The target is a HicB-like antitoxin of toxin-antitoxin system domain-containing protein from the Parcubacteria group. In this document, structures and binding effects alike are computational inferences, not laboratory observations.

Target sequence: MKKTRIFTAIYKKVSGGYSTWIEEMPNVISEGKTRKEAERNIKDALSLMLETNFIMSMKDATGKVERSNIKVAA

Starting binder sequence: EPEKVFKELEELLEKEGYKHLVELVKKAEKAFEEGKEDELVKVLKKFNKKQEEAVKSGSLPKDPKMQKAELKLLRVVIKKLR

Predicted starting complex, target first:
């Protein structure tokens, strides 16, 4: 079951453009010459990292595993 | 070229002195070459965790060049795991 997740991109103005990273996943990092370029690049980096984590998680779930759905109070 | 992608990240990490992370990339490269997908996943998850901790603590700078090399590696890995 897929849900849209909201992430926070941080932008820091630097010489030659912007440095950018994901606040919730600070090892997801990018840059761009403009704010728009930095935004596109960080979205691409985040998407790739999330896809990789998902595929690796699916590889862990092969074989004998048990699954349950859990709900937590917000 | 998978070998080139792994070596690029190894060289960047080595230049900056992150020996533990270099060793993890080398282990991932070996697992990739040997087709050991379970080991590859295990090592890369450890790499991601160590890198995230290092960025949060400030011991690893937020380096777009290094991240770009990592993303190239992840693209190669995804292709193999699919």
């Amino acid at each position: 079951m897929k849900k849209t997740r909201i992430f926070t991109a941080i932008y820091k103005k630097v010489s030659g453009g912007y440095s950018t990273w994901i606040e919730e996943m600070p090892n997801v990092i990018s840059e761009g010459k403009t704010r728009k370029e930095a935004e596109r690049n960080i979205k691409d980096a985040l998407s790739l990292m999330l896809e990789t984590n998902f595929i690796m998680s699916m590889k862990d779930a092969t074989g004998k595993v048990e699954r349950s759905n859990i709900k937590v109070a917000a | 070229e998978p070998e080139k992608v792994f070596k690029e990240l190894e060289e960047l990490l080595e230049k900056e002195g992150y020996k533990h992370l270099v060793e993890l990339v080398k282990k991932a490269e070996k697992a990739f070459e040997e087709g050991k997908e379970d080991e590859l996943v295990k090592v890369l998850k450890k790499f991601n965790k160590k890198q995230e901790e290092a960025v949060k603590s400030g011991s690893l700078p937020k380096d777009p060049k290094m991240q770009k090399a990592e993303l190239k590696l992840l693209r190669v890995v995804i292709k193999k795991l699919r």

**Trial 1: L74R**

The first substitution replaced a leucine on the binder's helix 4. L74 lay against M49 and T52 on a helix of the target. If L74R went ahead, the current lead was predicted to be roughly matched as a binder of the target, so the lead stayed as it was. R74 kept both of those contacts and added hydrogen bonds to the target's T52 and N53, while binder residues Q51 and R82 lost contacts with N27 and I55. An arginine has a long nonpolar stem and a charged end, which probably let it replace greasy contact with a mixture of packing and polar bonding.

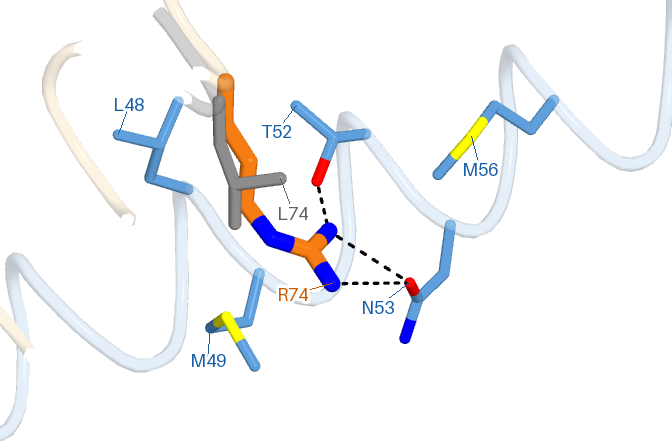
L74R, with the old side chain in gray, the new one in orange and the target's L48, M49, T52, N53 and M56 in blue. In every panel, a dashed line is a polar contact in that particular model; the text goes by what most predictions agree on, which may be fewer bonds.

**Trial 2: E52S and E70H**

Two substitutions were made together. E52, on helix 3 of the binder, rested against N27 in a target loop; E70, on helix 4, made only marginal contact with the target's M49. Bottom line on E52S with E70H: predicted binding was about unaffected, and the lead was kept. S52 still met N27 and H70 still only grazed M49, although the binder's L44 and Q51 lost their contacts with M56 and N27. Neither original glutamate had a charged partner on the target, which may be why removing both cost so little.

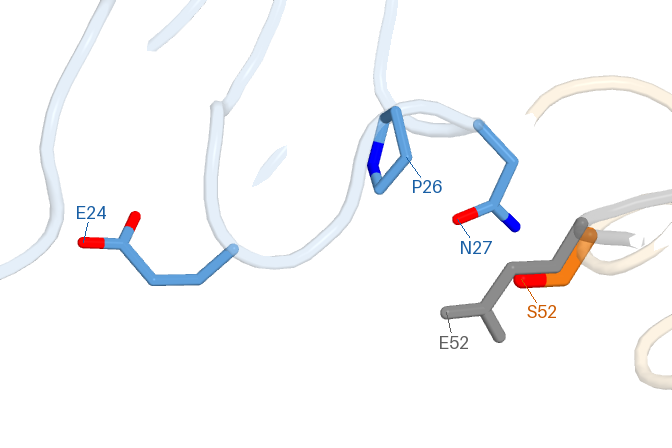
E52S beside the target's E24, P26 and N27.

**Trial 3: K62I**

K62 sat in the loop between the binder's helices 3 and 4, where it packed against W21 and I29 on the target's strands. The substitution exchanged this long, charged side chain for a branched, nonpolar one. Regarding the target, the K62I variant was predicted to be a worse binder than the current lead, and it was dropped. The model did not settle on a dependable arrangement for this variant, so its contacts cannot be compared and the cause stays open.

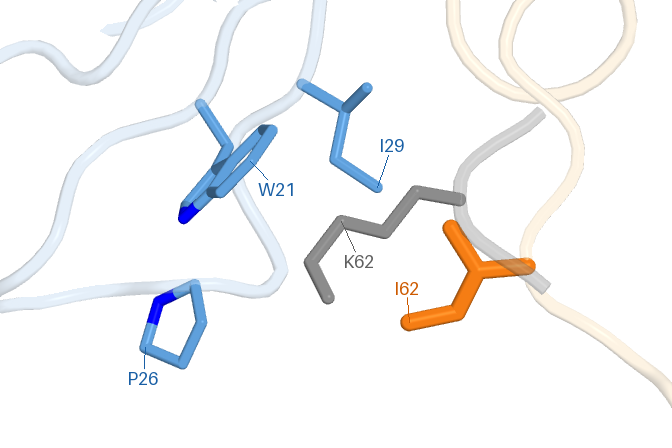
K62I beside the target's W21, P26 and I29.

**Trial 4: V41I**

V41, on helix 3, packed against M56 and K59 near the end of the target's helix. The substitution added a single carbon to an already nonpolar side chain. Should V41I be adopted, the target was expected to be held about equally tightly; the lead did not change. I41 touched the same two target residues, while the binder's R82 lost its packing on I55. Valine and isoleucine are so alike in character that a near-neutral result is unsurprising.

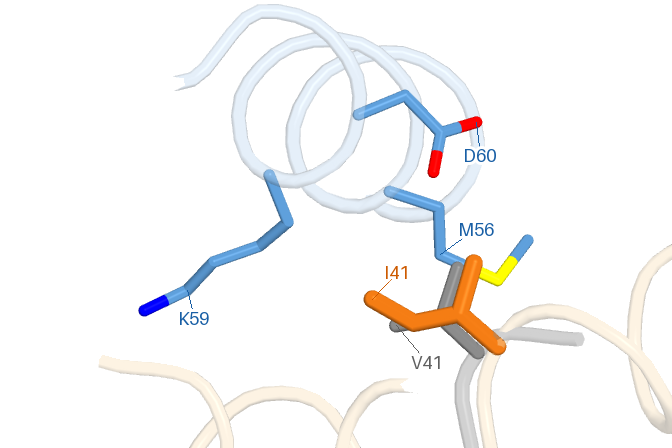
V41I beside the target's M56, K59 and D60.

**Trial 5: I78K**

I78, on helix 4, packed against the target's E51, T52 and I55. The substitution put a long, positively charged side chain in its place. The I78K variant's engagement with the target likely remained about steady, and the lead was retained. K78 formed a salt bridge with E51, still packed on E51 and I55, and reached L48, but no longer touched T52. Elsewhere, the binder's N48 gained a hydrogen bond to N53, while P64 and R82 lost contacts with S30 and I55. The new charge pairing plausibly offset the loss of a compact, nonpolar side chain.

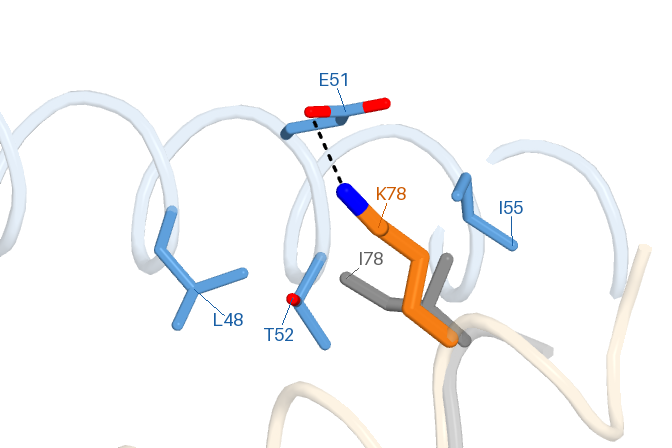
I78K beside the target's L48, E51, T52 and I55.

**Trial 6: Q67G**

Q67 lay near the start of helix 4, packed against I29 on a target strand. The substitution removed its side chain altogether. With Q67G in place, the binder was predicted to outperform the current lead, and the variant was carried forward as the new lead. G67 made only slight contact with I29, but the neighboring K68 now packed on the target's E31 and formed a salt bridge with it. P64 and R82 lost contacts with S30 and I55. The small glycine may have left room for K68 to approach its oppositely charged partner.

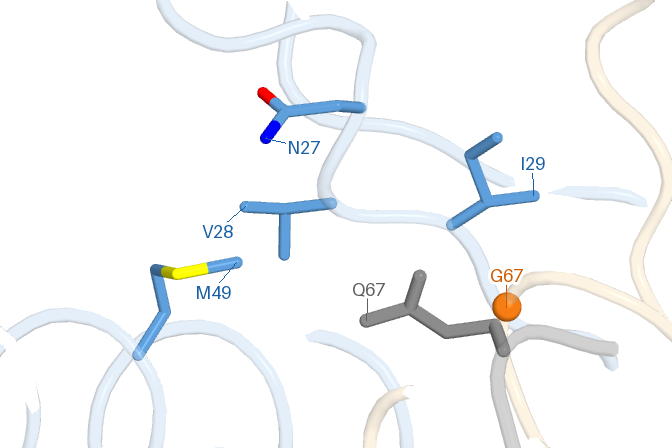
Q67G beside the target's N27, V28, I29 and M49.

**Trial 7: L60Y**

L60 sat in the loop between helices 3 and 4 and had no lasting contact with the target. The substitution introduced a larger, aromatic side chain with a hydroxyl group. If L60Y went ahead, the current lead was predicted to remain the better binder of the target, so the substitution was not kept. Y60 had no lasting contact with the target either. The modelled contacts therefore give no explanation for the decline.

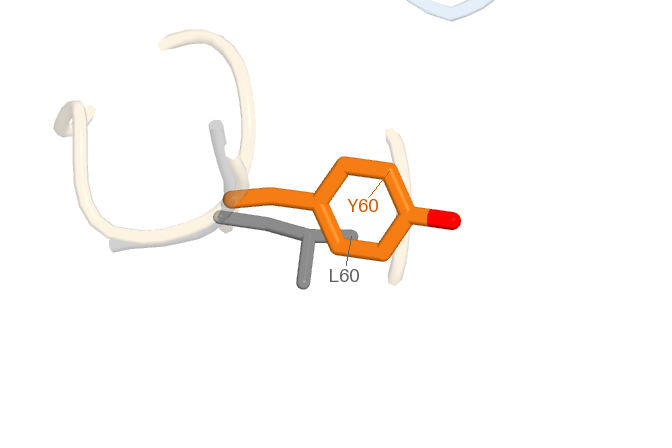
L60Y, with no target residue close enough to be drawn.

**Trial 8: P64E**

P64, at the beginning of helix 4, packed against E31 on a target strand. The substitution exchanged a compact, nonpolar ring for an acidic side chain. Bottom line on P64E: poorer predicted binding, and the lead stood. E64 still packed on E31, so the contact survived in name while its chemistry changed. Losing the rigid, nonpolar proline is a likely cost, and setting two negative charges side by side may have added to it.

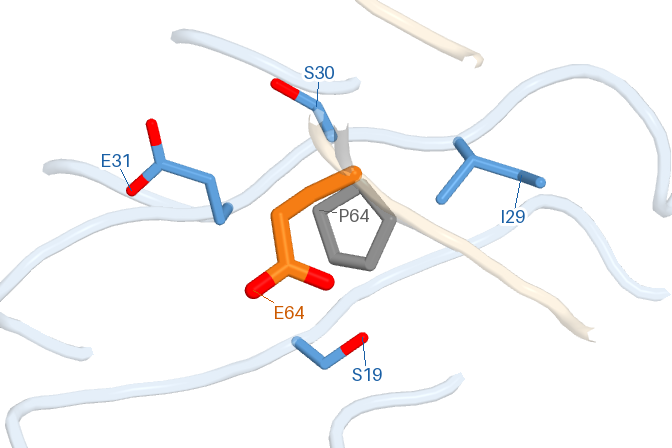
P64E beside the target's S19, I29, S30 and E31.

**Trial 9: E52M and L71R**

This pair changed both helices that face the target. On helix 3, E52 packed on N27; on helix 4, L71 packed on A45 and L48 of the target's helix. Regarding the target, the variant with E52M and L71R was predicted to be a better binder than the current lead, and both substitutions were carried forward. M52 reached P26 as well as N27, and R71 kept its packing on A45 and L48 while its side chain bonded to the backbone of I29. The binder's N48 gained a hydrogen bond to N27, V55 lost its contact with N27, and K68 lost its packing and salt bridge with E31. A larger nonpolar residue at 52 and a longer polar one at 71 could each have helped, but their shares cannot be separated.

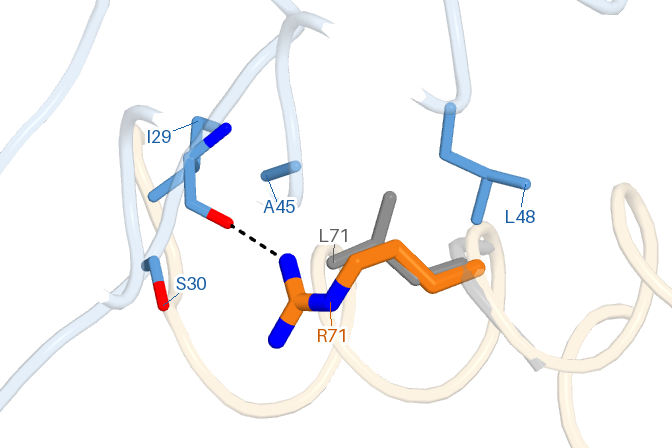
L71R beside the target's I29, S30, A45 and L48.

**Trial 10: R75A**

R75, on helix 4, packed its long side chain against the target's L48. The substitution cut it back to a single methyl group. Should R75A be adopted, the target was expected to be held more weakly, and the lead was unchanged. A75 only grazed L48. The binder's I78 and L81 picked up packing on L48 and K59, yet this did not make up the difference. Alanine is probably too short to cover L48 as the arginine did.

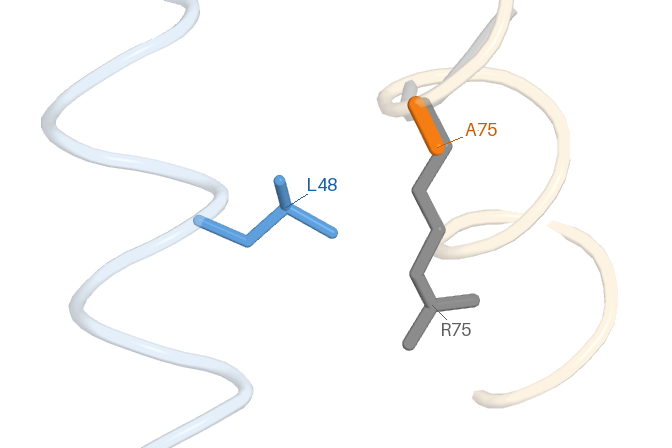
R75A beside the target's L48.

**Trial 11: P64N**

P64 was revisited, still packed against the target's E31. This time the substitution brought in a small, polar and uncharged side chain. The P64N variant's engagement with the target likely faded, and by a large margin; the lead kept its proline. N64 still met E31, and L81 gained packing on K59, but N48 lost its hydrogen bond to N27. Because asparagine carries no charge, repulsion from E31 cannot account for both failures here. The loss of proline itself is the more economical inference.

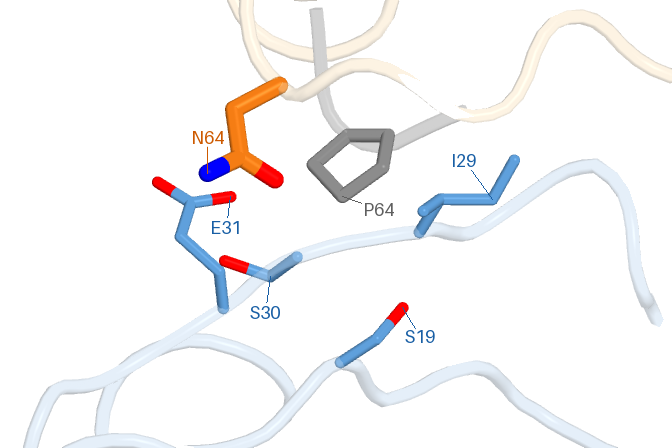
P64N beside the target's S19, I29, S30 and E31.

**Trial 12: L74F**

L74 now packed on three residues of the target's helix: L48, M49 and T52. The substitution kept a nonpolar side chain but made it larger and aromatic. With L74F in place, the binder was predicted to underperform the current lead, so leucine remained. F74 touched the same three residues, and L81 gained contact with K59, while N48's hydrogen bond to N27 was lost. A bulky, rigid ring may fit less comfortably here than flexible leucine, or than the flexible arginine of trial 1.

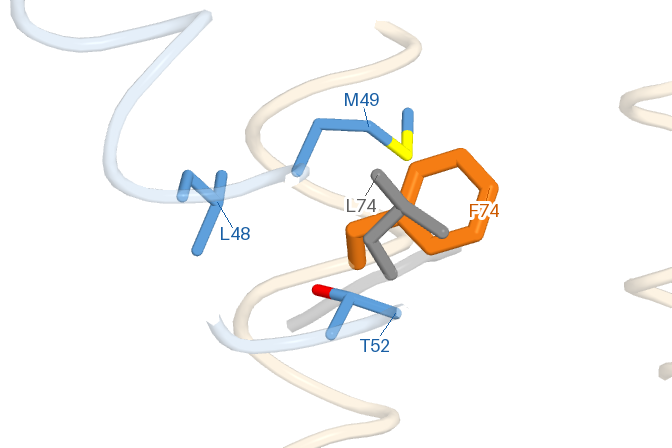
L74F beside the target's L48, M49 and T52.

**Trial 13: E70Q and I78K**

Both substitutions fell on helix 4. E70 made only marginal contact with the target's N27 and M49, whereas I78 packed on E51, T52 and I55. If E70Q and I78K went ahead together, the current lead was predicted to remain the better binder of the target, and neither was kept. The side chain of Q70 bonded to the backbone of N27, and K78 formed a salt bridge with E51 while losing T52. L60, P61 and M66 gained contacts with W21 or I29, but N48 and R71 lost their hydrogen bonds to N27 and I29, and K62 left W21. The lost bonds may have outweighed the new ones; the pair does not show which substitution was responsible.

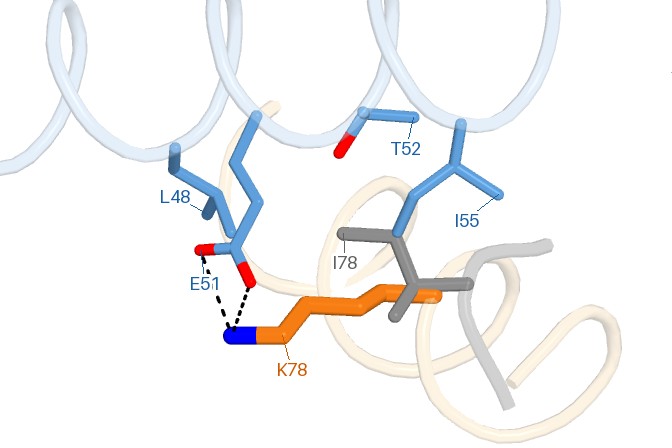
I78K beside the target's L48, E51, T52 and I55.

**Trial 14: N48A**

N48, on helix 3, held a hydrogen bond to N27 in the target's loop. The substitution removed the polar group and left a methyl. Bottom line on N48A: poorer predicted binding, and the lead was kept. A48 only brushed N27, and a new contact between L81 and K59 did not compensate. Alanine's side chain cannot form hydrogen bonds, so the loss of that bond is the likely reason.

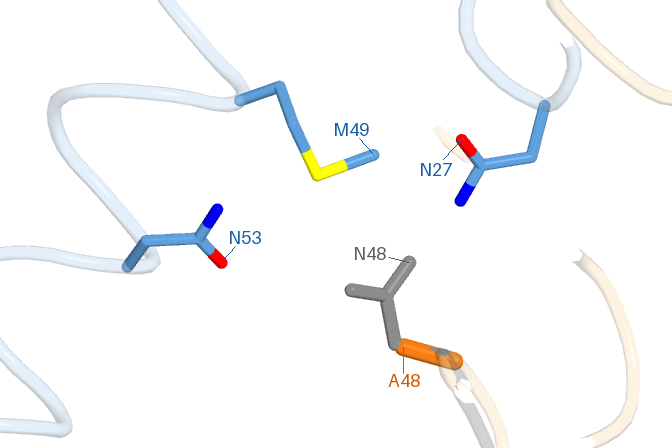
N48A beside the target's N27, M49 and N53.

**Trial 15: E70D**

E70 still made only marginal contact with the target's N27 and M49. The substitution kept the negative charge but shortened the side chain. Regarding the target, the E70D variant was predicted to be a better binder than the current lead, and it became the new lead. D70 barely met N27 and no longer reached M49, while L81 gained packing on K59. The shorter acid may simply sit more easily in this spot, though the contacts explain little of the gain.

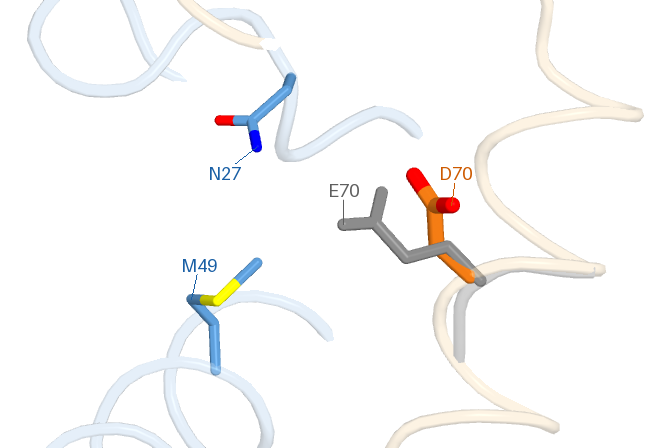
E70D beside the target's N27 and M49.

**Trial 16: L60Y**

L60Y was tried again on the updated lead, in which L60 still had no lasting contact with the target. Should L60Y be adopted, the target was expected to be held far more weakly, and leucine stayed. This time Y60 did pack on I29. M52 reached M25, and K62 gained packing on I29 and a hydrogen bond from its backbone to S19, but N48 lost its bond to N27. That one loss hardly seems enough to explain so large a drop, so the cause remains unclear.

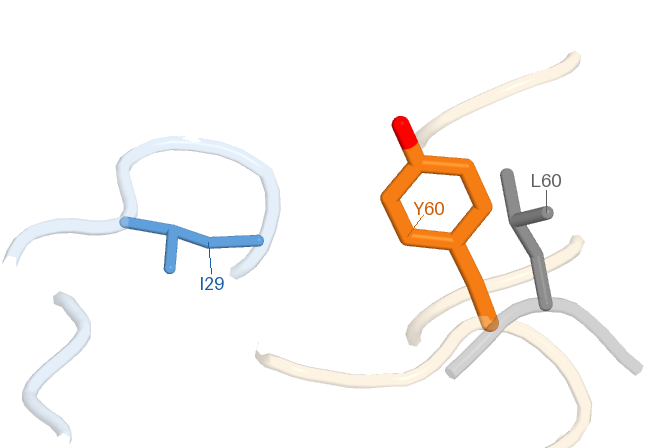
L60Y beside the target's I29.

**Trial 17: V41I**

V41I also returned on the updated lead, where V41 still packed on the target's M56 and K59. The V41I variant's engagement with the target likely remained about steady, as it had in trial 4, and the lead was left alone. I41 met the same two residues, with no other notable change. The extra carbon apparently adds little to a contact that valine already makes.

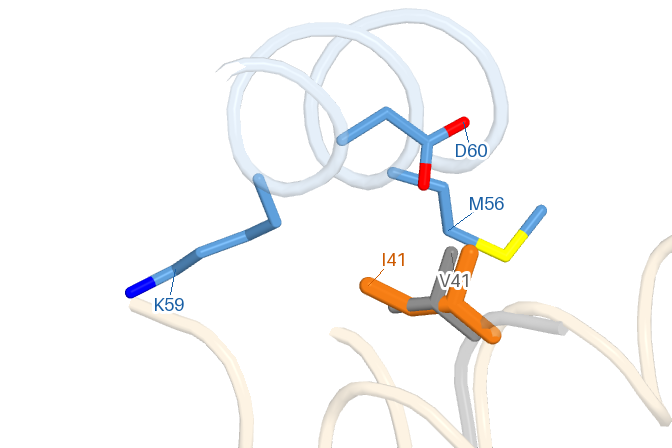
V41I beside the target's M56, K59 and D60.

**Trial 18: M52L and D70Q**

On helix 3, M52 packed on the target's P26 and N27; on helix 4, D70 barely met N27. The substitutions exchanged one nonpolar side chain for another and an acid for its neutral, longer relative. With M52L and D70Q in place, the binder was predicted to underperform the current lead, and both were set aside. L52 touched M25 as well as P26 and N27, the side chain of Q70 bonded to the backbone of N27, and K62 gained packing on I29. Since contacts were only added, they do not explain the decline, and the two substitutions cannot be told apart here.

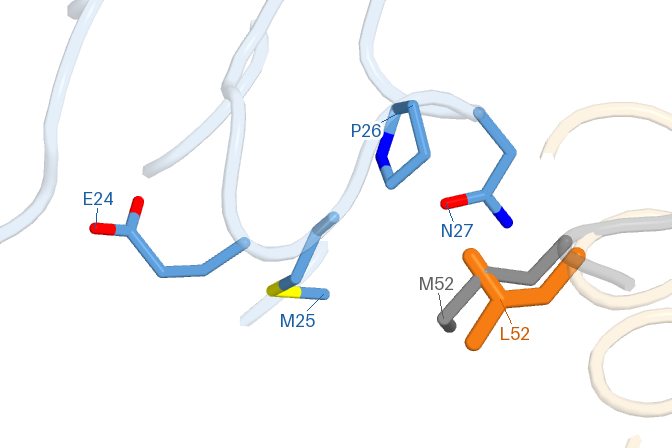
M52L beside the target's E24, M25, P26 and N27.

**Trial 19: V41I and D70Q**

V41 packed on the target's M56 and K59, and D70 barely met N27. If V41I and D70Q went ahead together, the current lead was predicted to remain the better binder of the target, so it was retained. I41 kept its contacts, and Q70 only grazed N27 and M49. M52 gained M25, but N48 lost its bond to N27 and L81 its packing on K59. V41I alone had been about neutral on this same lead, so suspicion falls on D70Q, perhaps through the loss of the acid's charge.

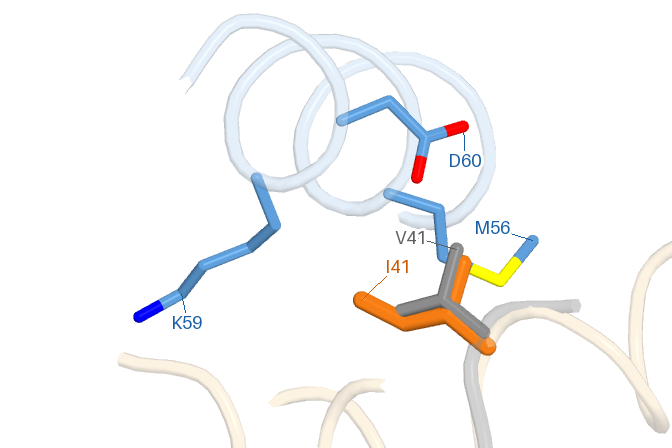
V41I beside the target's M56, K59 and D60.

**The final design**

The best design overall was the lead from trial 15, carrying E52M, Q67G, E70D and L71R. It was predicted to be a far better binder than the starting design.

Final binder sequence: EPEKVFKELEELLEKEGYKHLVELVKKAEKAFEEGKEDELVKVLKKFNKKQMEAVKSGSLPKDPKMGKADRKLLRVVIKKLR

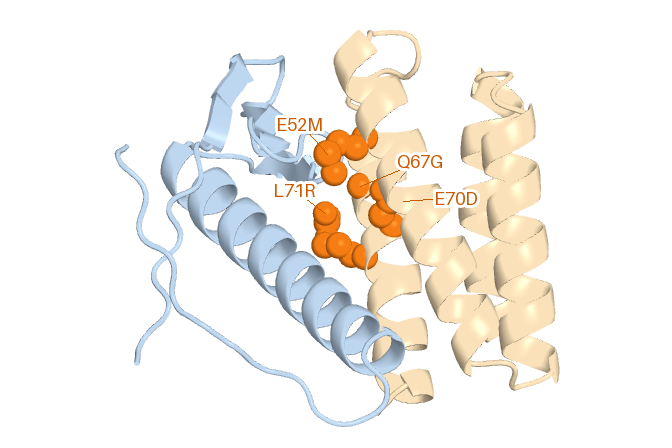
The whole final complex, with the target in pale blue, the binder in pale orange and the side chains that differ from the start as orange spheres.

**What this target wants from a binder**

The predictions favor two binder helices that grip the target's helix and the loop and strand beside it. Along the target's helix, position 74 favors a flexible side chain: leucine served well, arginine was about equal in the starting design, and phenylalanine was worse. Position 41 accepts valine or isoleucine. Position 75 favors a long side chain that covers L48, which alanine could not do. Position 78 favors isoleucine; lysine was tolerated once, but did worse when paired with E70Q.

Around the loop at P26 and N27, position 48 favors asparagine, whose hydrogen bond to N27 alanine cannot replace. Methionine at 52 and arginine at 71 arrived together in a better design, so their separate merits are unproven. Position 70 favors aspartate over glutamate, and glutamine accompanied a decline each time it appeared. Histidine there was about neutral alongside E52S, so an acid may not be essential in every setting.

Near the strand, proline at 64 is best left alone, since both polar replacements were predicted to be worse. Glycine suits position 67, lysine is preferred to isoleucine at 62, and tyrosine is best avoided at 60. New contacts alone are a poor guide: several variants gained them and were still predicted to bind less well.